# Editing an antibody Fv against a Mycetocola N-acetyltransferase

The target was an N-acetyltransferase from Mycetocola: MDITRSQEHSRYELREDGDIHATLAYTERDALTYLTYSYTDPSQRGRGLAATLVEHAVQAISADPTHRIIPTCGYVRGWFAEHPEYRHLLADSSED

The starting Fv was: VH: QVQLQQSGPRLVRPSQTLSLTCAISGDSISSSVNSWSWIRQSPSRGLEWLGRTLYGYFWLNDYAVSVKSRITVNPDTSRNQFTLQLNSVTPEDTALYYCARVDDSDDEGPFVFDYWGQGTLVTVSS VL: QSALTQPASVSGSPGQSITISCTGTSSDDGIYFTVSWYQQHPDKAPKVLLYEYSKRPSGVSSRFSGSKSGNTASLTISGLQAEDQADYHCSSFAFGEGWVFGGGTKLTVL

Structure prediction before any mutation:
């Protein structure tokens, strides 16, 4: 299982035996990273690959302490709801 | 079963604010995996997404560039509804307005508008 | 992101197959996400037919199929029926734009 960041396609890619099994799309603006679309190959679903890929991306983004995350993808929003230990990495858009 | 019920005035004068409400049943506006949108349709522009509100620990808004300076979408968690406010309207804002749910509930993420309100034709004229 | 381009109209006879194209740029301001298709009958809200280019929600007939080649997504309707007469819209999500819809295609069943 290999996870790589593709700058060409603006996504994180999870591969097994050379085949992409999951992707997480992103867009960067300044010190913000938008996590915009999560996709897992239908034949590979139920293995937790999307969650593995989200955690990898979150950890990679947090390596720069000035960067924050905006999850516009519902899967990633749900992931943050289940992982309160990472919520401090979210960009503050506390507009009520 | 999810249902979206729209309400609001159908005639608005130029320069006023267009306001519509969408009431949700069968789901929660505070869903961490769905979001709530307004879409309009006109003969000249077709279907046009306007904006959404979403909750993922904080309330977030995401607005189309074409209306970003004039639009507000507000959640009302106590009434399980959300509103559209579009300021400074002109006759070009005349359209059929829909509210809709974005389904983004799994890692396959359909990311589609799966439930729609009944539509409200709003006319902007003097 | 550029608008998605659809033909304004297509027509076919009952029993025939027709294809509606949806063409957009894949890279102007980011990666196109997947393409979805909506059917809209007169005076009704759109209804999703396909997502992720080719996947059908529960309750959608297998007569509706989809594909992708390069920058073009295609909706194919096989075995045309009178009730297929409707408007068809493609849509995609692009960062910075949000959801983008094609101009719509009016299908006439002759």
């Amino acid at each position: 299982m290999d996870i790589t960041r593709s700058q060409e396609h603006s996504r994180y890619e999870l591969r097994e035996d050379g085949d992409i099994h999951a992707t997480l799309a992103y867009t960067e603006r300044d010190a913000l990273t938008y996590l915009t679309y999560s996709y897992t190959d239908p034949s590979q679903r139920g293995r937790g690959l999307a969650a593995t890929l989200v955690e990898h991306a979150v950890q990679a983004i947090s390596a720069d302490p000035t960067h924050r995350i905006i999850p516009t993808c519902g899967y990633v929003r749900g992931w943050f709801a289940e992982h309160p230990e990472y919520r401090h990495l979210l960009a503050d858009s506390s507009e009520d | 079963q999810v249902q979206l019920q729209q309400s609001g005035p159908r005639l608005v004068r130029p320069s006023q604010t267009l306001s519509l409400t969408c009431a949700i049943s069968g789901d929660s506006i505070s869903s961490s995996v769905n979001s709530w949108s307004w879409i309009r349709q006109s003969p000249s522009r077709g279907l046009e997404w306007l904006g959404r509100t979403l909750y993922g620990y904080f309330w977030l808004n995401d607005y189309a560039v074409s209306v970003k300076s004039r639009i507000t979408v507000n959640p009302d968690t106590s009434r399980n509804q959300f509103t559209l406010q579009l300021n400074s309207v002109t006759p070009e804002d005349t359209a059929l307005y829909y509210c809709a749910r974005v389904d983004d509930s799994d890692d396959e993420g359909p990311f589609v508008f799966d439930y729609w309100g009944q539509g409200t034709l709003v006319t902007v004229s003097s | 992101q550029s608008a998605l381009t659809q033909p304004a109209s297509v027509s076919g006879s009952p029993g025939q197959s027709i294809t509606i194209s949806c063409t957009g740029t894949s890279s102007d301001d980011g990666i196109y996400f997947t393409v979805s298709w909506y059917q809209q009958h007169p005076d009704k809200a759109p209804k999703v037919l396909l997502y992720e280019y080719s996947k059908r929600p529960s309750g959608v007939s297998s007569r509706f199929s989809g594909s992708k080649s390069g920058n073009t997504a295609s909706l194919t309707i096989s075995g045309l029926q009178a009730e297929d007469q409707a408007d068809y819209h493609c849509s995609s999500f692009a960062f910075g734009e949000g959801w983008v819809f094609g101009g719509g295609t009016k299908l006439t069943v002759l």

Every structure and binding outcome here was computed, not measured.

## CDR-H2 and other contact loops

Design 1 combined H:L60S and H:N61T in CDR-H2, and predicted binding was weaker. (H: and L: mark the heavy and light chains, each numbered sequentially; target residues have no prefix.) H:L60 had only grazed P71 and S93, and H:N61 had no consistent partner. The variant could not be placed reliably, leaving the cause unclear.

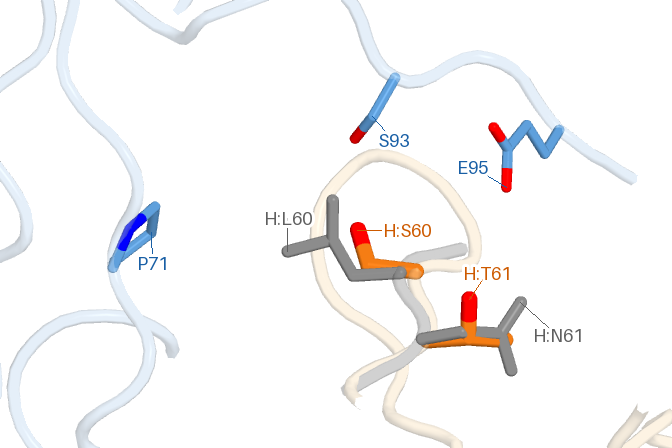
H:L60S and H:N61T overlaid on the parent's pose near P71, S93 and E95, with old side chains gray, new ones orange and target residues blue. In every panel, a dashed line is a polar contact in that particular model; the description keeps to bonds found in a majority of the models.

Design 2 paired H:N34S in CDR-H1 with H:F58W in CDR-H2 and was predicted to be deleterious. H:N34 had hydrogen-bonded to R77 through its backbone, while H:F58 lay lightly against the target loop from L90 to S93. No dependable pose emerged, and neither edit could be blamed alone.

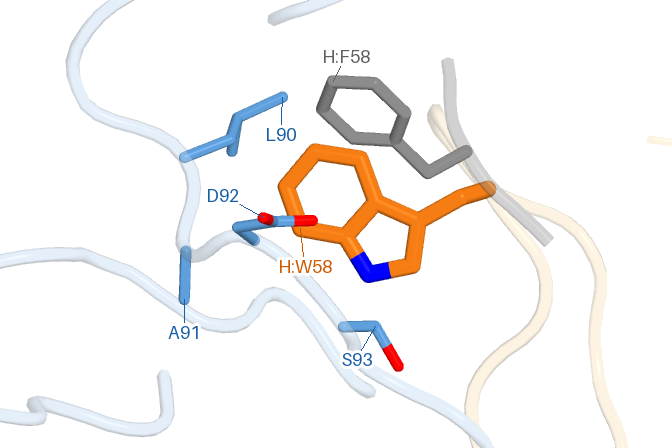
H:F58W beside L90, A91, D92 and S93.

Design 3, with H:W59M in CDR-H2 and L:E52Y in CDR-L2, gave a predicted loss. H:W59 had merely brushed S93, but L:E52 had formed a salt bridge with R45, which neutral tyrosine cannot do. That may have mattered, though the paired edits and an uncertain pose left it unresolved.

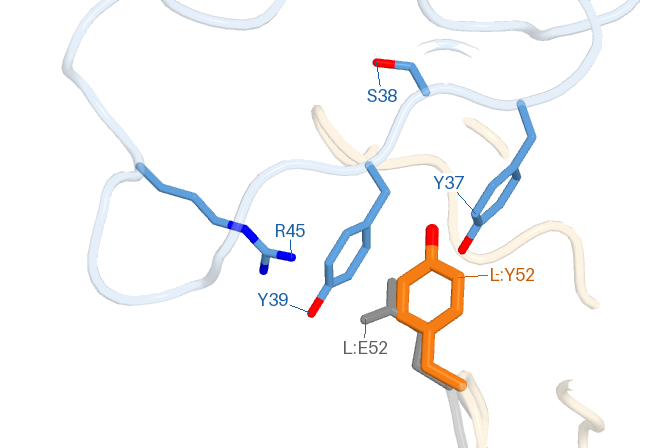
L:E52Y overlaid on the parent's pose near Y37, Y39 and R45.

Design 4 made the single CDR-L1 edit L:F33D, which the calculation disfavored. The phenylalanine had rested against Y37 on a target strand. A small, charged aspartate was probably a poor replacement for that ring in this parent, although the variant's contacts could not be established.

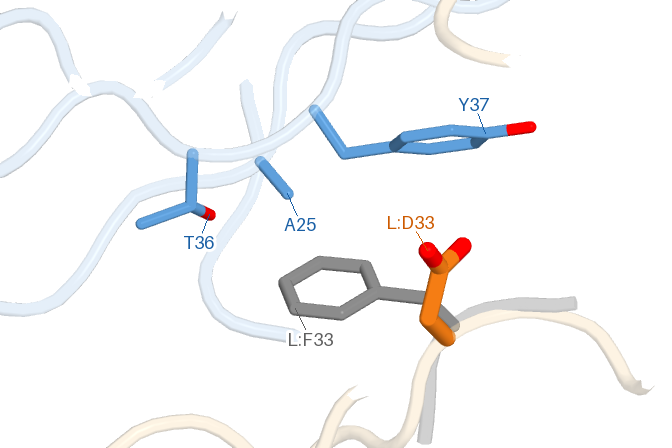
L:F33D overlaid on the parent's pose near A25, T36 and Y37.

## Around the target's G74–A81 helix

Design 5 introduced H:D104V in CDR-H3 and was expected to reduce affinity. The aspartate had sat against C73 and G74 and hydrogen-bonded to the G74 backbone. Carboxylates suit the exposed amides at the start of a helix, whereas a valine side chain cannot hydrogen-bond. This plausibly explained the loss, though no clear binding mode was found.

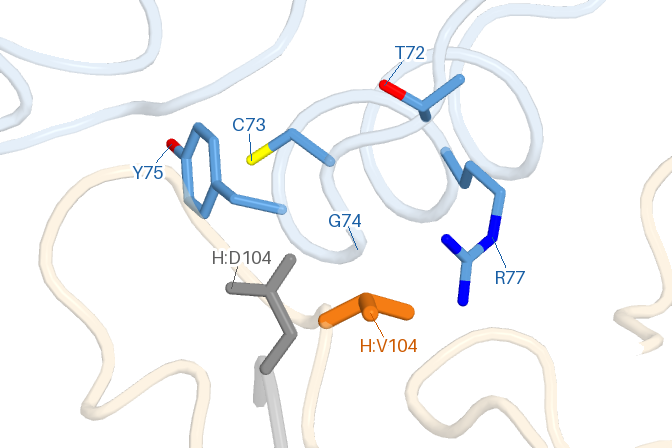
H:D104V overlaid on the parent's pose near C73, G74 and Y75.

Design 6 carried H:S32I in CDR-H1, and predicted binding was much stronger. Serine had only skimmed G74, R77 and G78. Isoleucine packed against R77 and hydrogen-bonded to it through its backbone, as H:V33 now did too. H:Y57 gave up R87, reached P71 and bonded to the R77 backbone. The branched side chain may have settled against arginine's nonpolar stem while positioning the loop's carbonyls around its charged tip. This design became the parent.

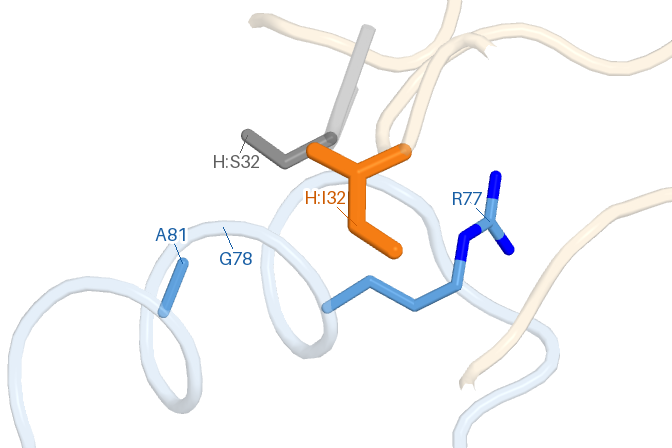
H:S32I beside R77, G78 and A81.

In design 7, H:F58Y produced a large predicted loss. In this parent, phenylalanine nestled against I70 and the loop from A91 to S94. Tyrosine bonded to the I69 backbone and reached L90, but left I70 and S94. The H:V33 bond to R77 and the H:Y57 contact with P71 also disappeared. Accommodating the hydroxyl may have shifted the ring and its neighbors, costing more than the new bond returned.

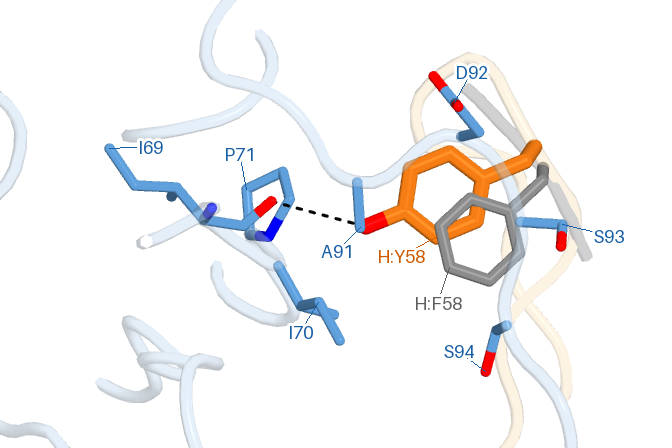
H:F58Y with I69, I70, P71 and A91 through S94.

Design 8 put H:G56E into CDR-H2 and was strongly disfavored by the calculation. Glycine had made glancing contact with P71 and R77. Glutamate might seem a natural partner for that arginine, but the variant had no trustworthy pose. A long, charged side chain perhaps lacked room.

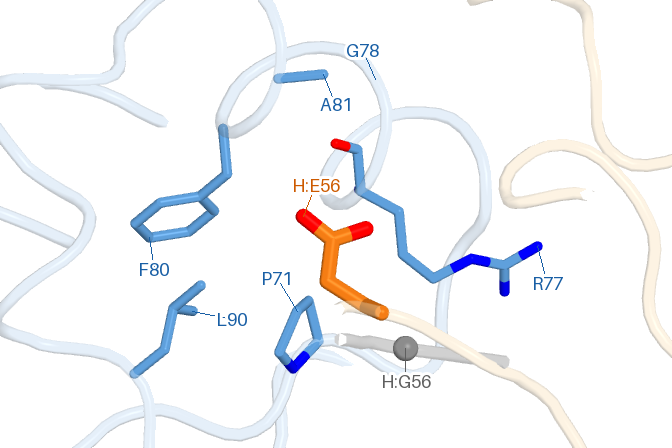
H:G56E near P71, R77, F80 and L90.

Design 9, H:D104T, was expected to reduce affinity sharply. Threonine still touched G74 but lost the C73 contact and the hydrogen bonds to the G74 and Y75 backbones. H:V33 and H:Y57 also lost their bonds to R77. Together with the valine result, this suggested that a neutral, beta-branched residue could not replace aspartate here, even with a hydroxyl.

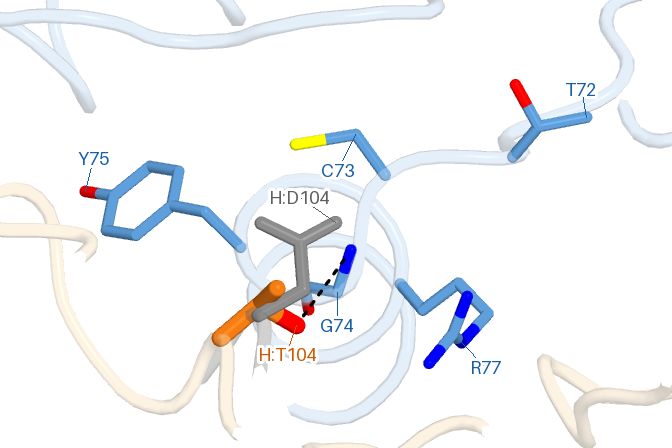
H:D104T beside C73, G74, Y75 and R77.

Design 10 made the edit H:G56A, a predicted gain. Alanine packed against P71, which glycine had scarcely reached. Meanwhile H:L54 moved from R77 to T72, and H:L60 left I70. A methyl group seemed to fill a small nonpolar space unsuited to glutamate. The edit was carried forward.

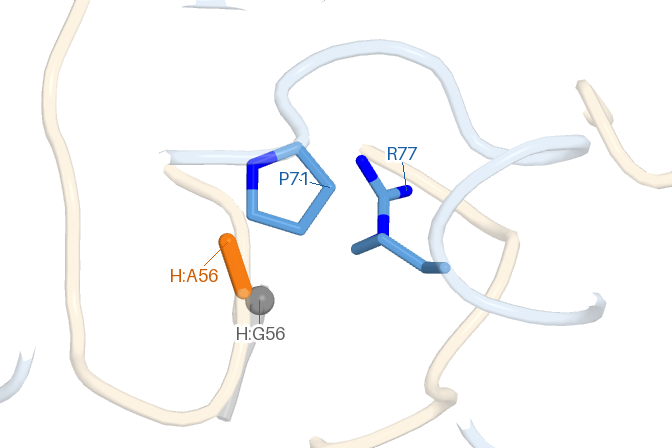
H:G56A beside P71 and R77.

## The target's C-terminal loop and the base of CDR-H3

With H:F58V in design 11, predicted binding was weaker. Phenylalanine had covered I70, A91, D92 and S93, whereas valine only grazed D92, probably being too short to span strand and loop. A new contact between L:Y32 and I20 did not compensate.

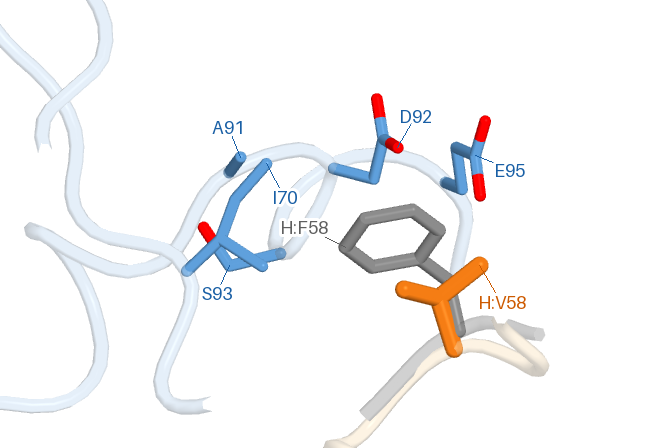
H:F58V near I70, A91, D92 and S93.

Design 12 placed H:V102F near the base of CDR-H3 and was predicted to be beneficial. Neither residue touched the target consistently. L:F95 gained contact with T27, while H:I32 and H:D104 lost packing against R77 and G74, respectively, and H:Y55 lost its backbone bond to R77. These contacts did not explain the gain, though an effect on loop shape was possible. The edit joined the parent.

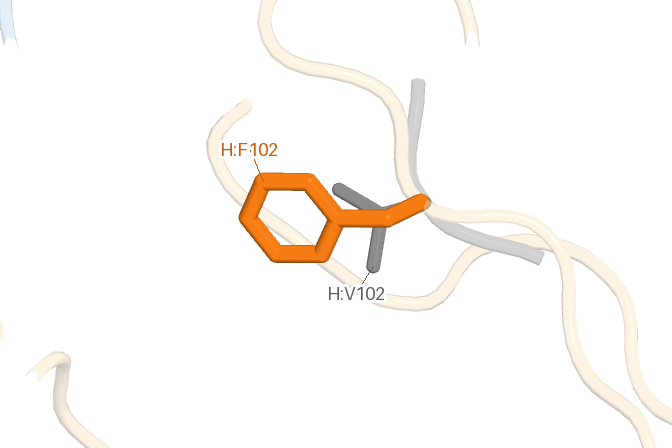
H:V102F, with no target residue close enough to draw.

Design 13 repeated H:F58V in this new parent, and predicted binding was much weaker. Valine held on to S93 but gave up I70, A91, D92 and S94, and L:T34 lost its packing against Y37. The H:Y55 bond to R77 returned, yet both backgrounds pointed to the value of the ring's reach.

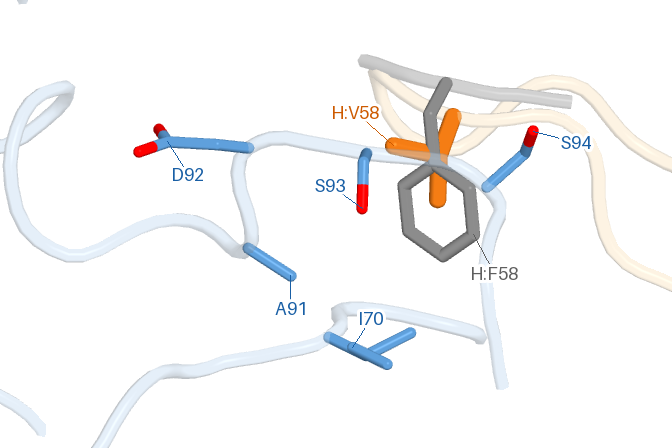
H:F58V with I70 and A91 through S94.

## CDR-L1 and the middle of CDR-H3

Design 14, L:T34L in CDR-L1, was predicted to be neutral. Leucine lay against Y37 as threonine had, suggesting some tolerance for size. L:D28 gained a salt bridge with R11, and L:F95 lost T27. The parent kept threonine.

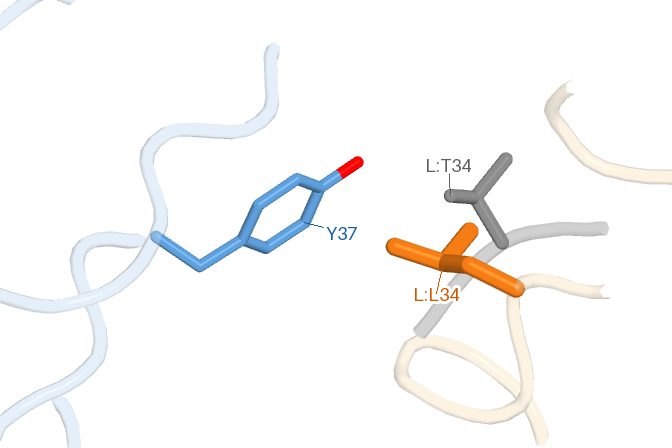
L:T34L beside Y37.

Design 15 combined L:G30E with L:F33D and was expected to enhance affinity. Where glycine had no steady partner, glutamate packed against H9 and R11, hydrogen-bonding to the first and forming a salt bridge with the second. L:D33 only brushed Y37 and Y39, but L:F95 shifted from T27 onto Y37. L:E52 traded its R45 salt bridge for a hydrogen bond to Y37, and H:Y55 regained its bond to R77.

L:F33D alone had been a predicted loss in the starting Fv, so the new contacts may have offset the missing ring. The parents differed, however, and L:G30E was never tested alone, so the gain belonged to the pair. Both edits were kept.

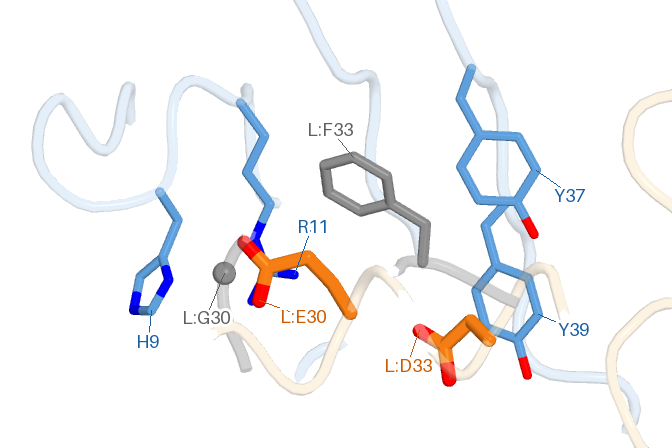
L:G30E and L:F33D near H9, R11, Y37 and Y39, with the earlier binder overlaid on the new pose.

The calculation disfavored design 16, H:S105G in CDR-H3. Serine and glycine both made only faint contact with G74 and Y75. Elsewhere, H:E108 lost its bond to the G46 backbone, and L:E52 switched from its Y37 bond back to R45. Glycine may have loosened the loop, since the local contacts offered no explanation.

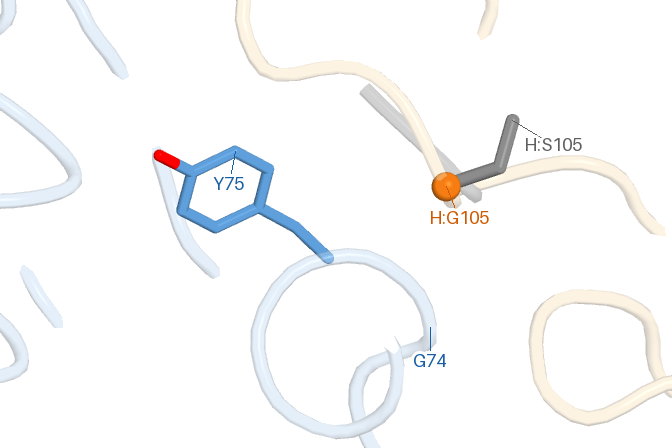
H:S105G beside G74 and Y75.

Design 17 introduced L:E30Y and left predicted binding about the same. Tyrosine lost the hydrogen bond and salt bridge but still packed against H9 and R11. Aromatic rings sit well against histidine and arginine, so covering this patch may have mattered more than charge. Glutamate stayed.

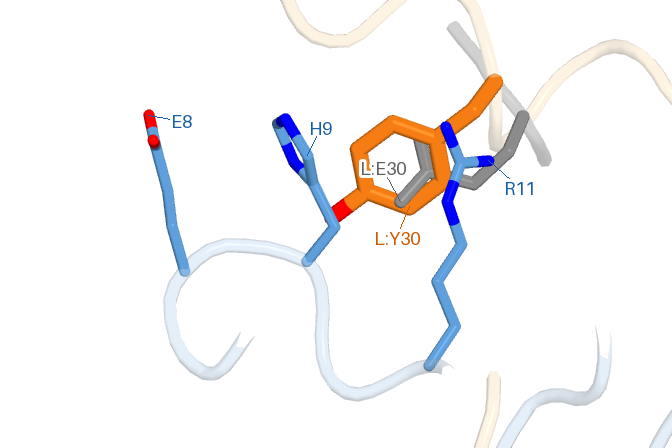
L:E30Y near E8, H9 and R11.

## The whole interface

The best Fv was design 15, carrying H:S32I, H:G56A, H:V102F, L:G30E and L:F33D. Its interface was confidently modelled, and its predicted binding was much stronger than the starting Fv's.

Its sequence was: VH: QVQLQQSGPRLVRPSQTLSLTCAISGDSISSIVNSWSWIRQSPSRGLEWLGRTLYAYFWLNDYAVSVKSRITVNPDTSRNQFTLQLNSVTPEDTALYYCARFDDSDDEGPFVFDYWGQGTLVTVSS VL: QSALTQPASVSGSPGQSITISCTGTSSDDEIYDTVSWYQQHPDKAPKVLLYEYSKRPSGVSSRFSGSKSGNTASLTISGLQAEDQADYHCSSFAFGEGWVFGGGTKLTVL

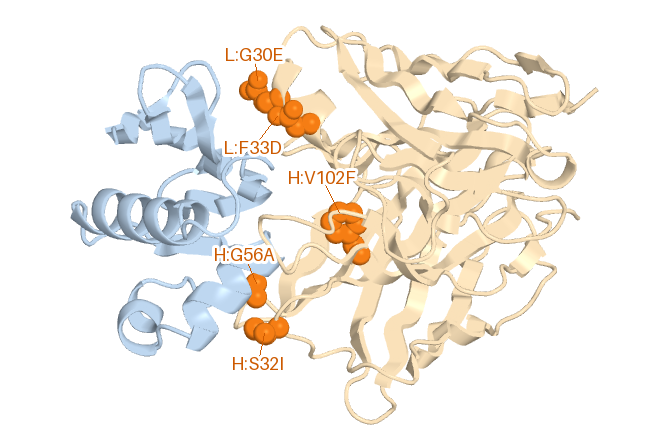
The final complex, with the target pale blue, the binder pale orange and side chains that differ from the start as orange spheres.

The predictions favored a binder that surrounded R77 with backbone hydrogen bonds from H:I32, H:V33, H:N34 and H:Y55, supported by nonpolar packing from H:I32, H:L54 and H:Y57. They preferred a small methyl at H:56 against P71, phenylalanine at H:58 between I70 and the C-terminal loop, and aspartate at H:104 against the start of the helix. Phenylalanine was also favored at H:102, without steady target contact. On the light chain, glutamate or tyrosine at L:30 served similarly against H9 and R11, while L:T34, L:E52 and L:F95 joined H:F111 around Y37.

The calculations argued against shrinking H:F58 or adding a hydroxyl to it, and against glutamate at H:56, valine or threonine at H:104, and glycine at H:105. Removing the L:F33 ring was favored only alongside other edits, in a design where another ring covered Y37.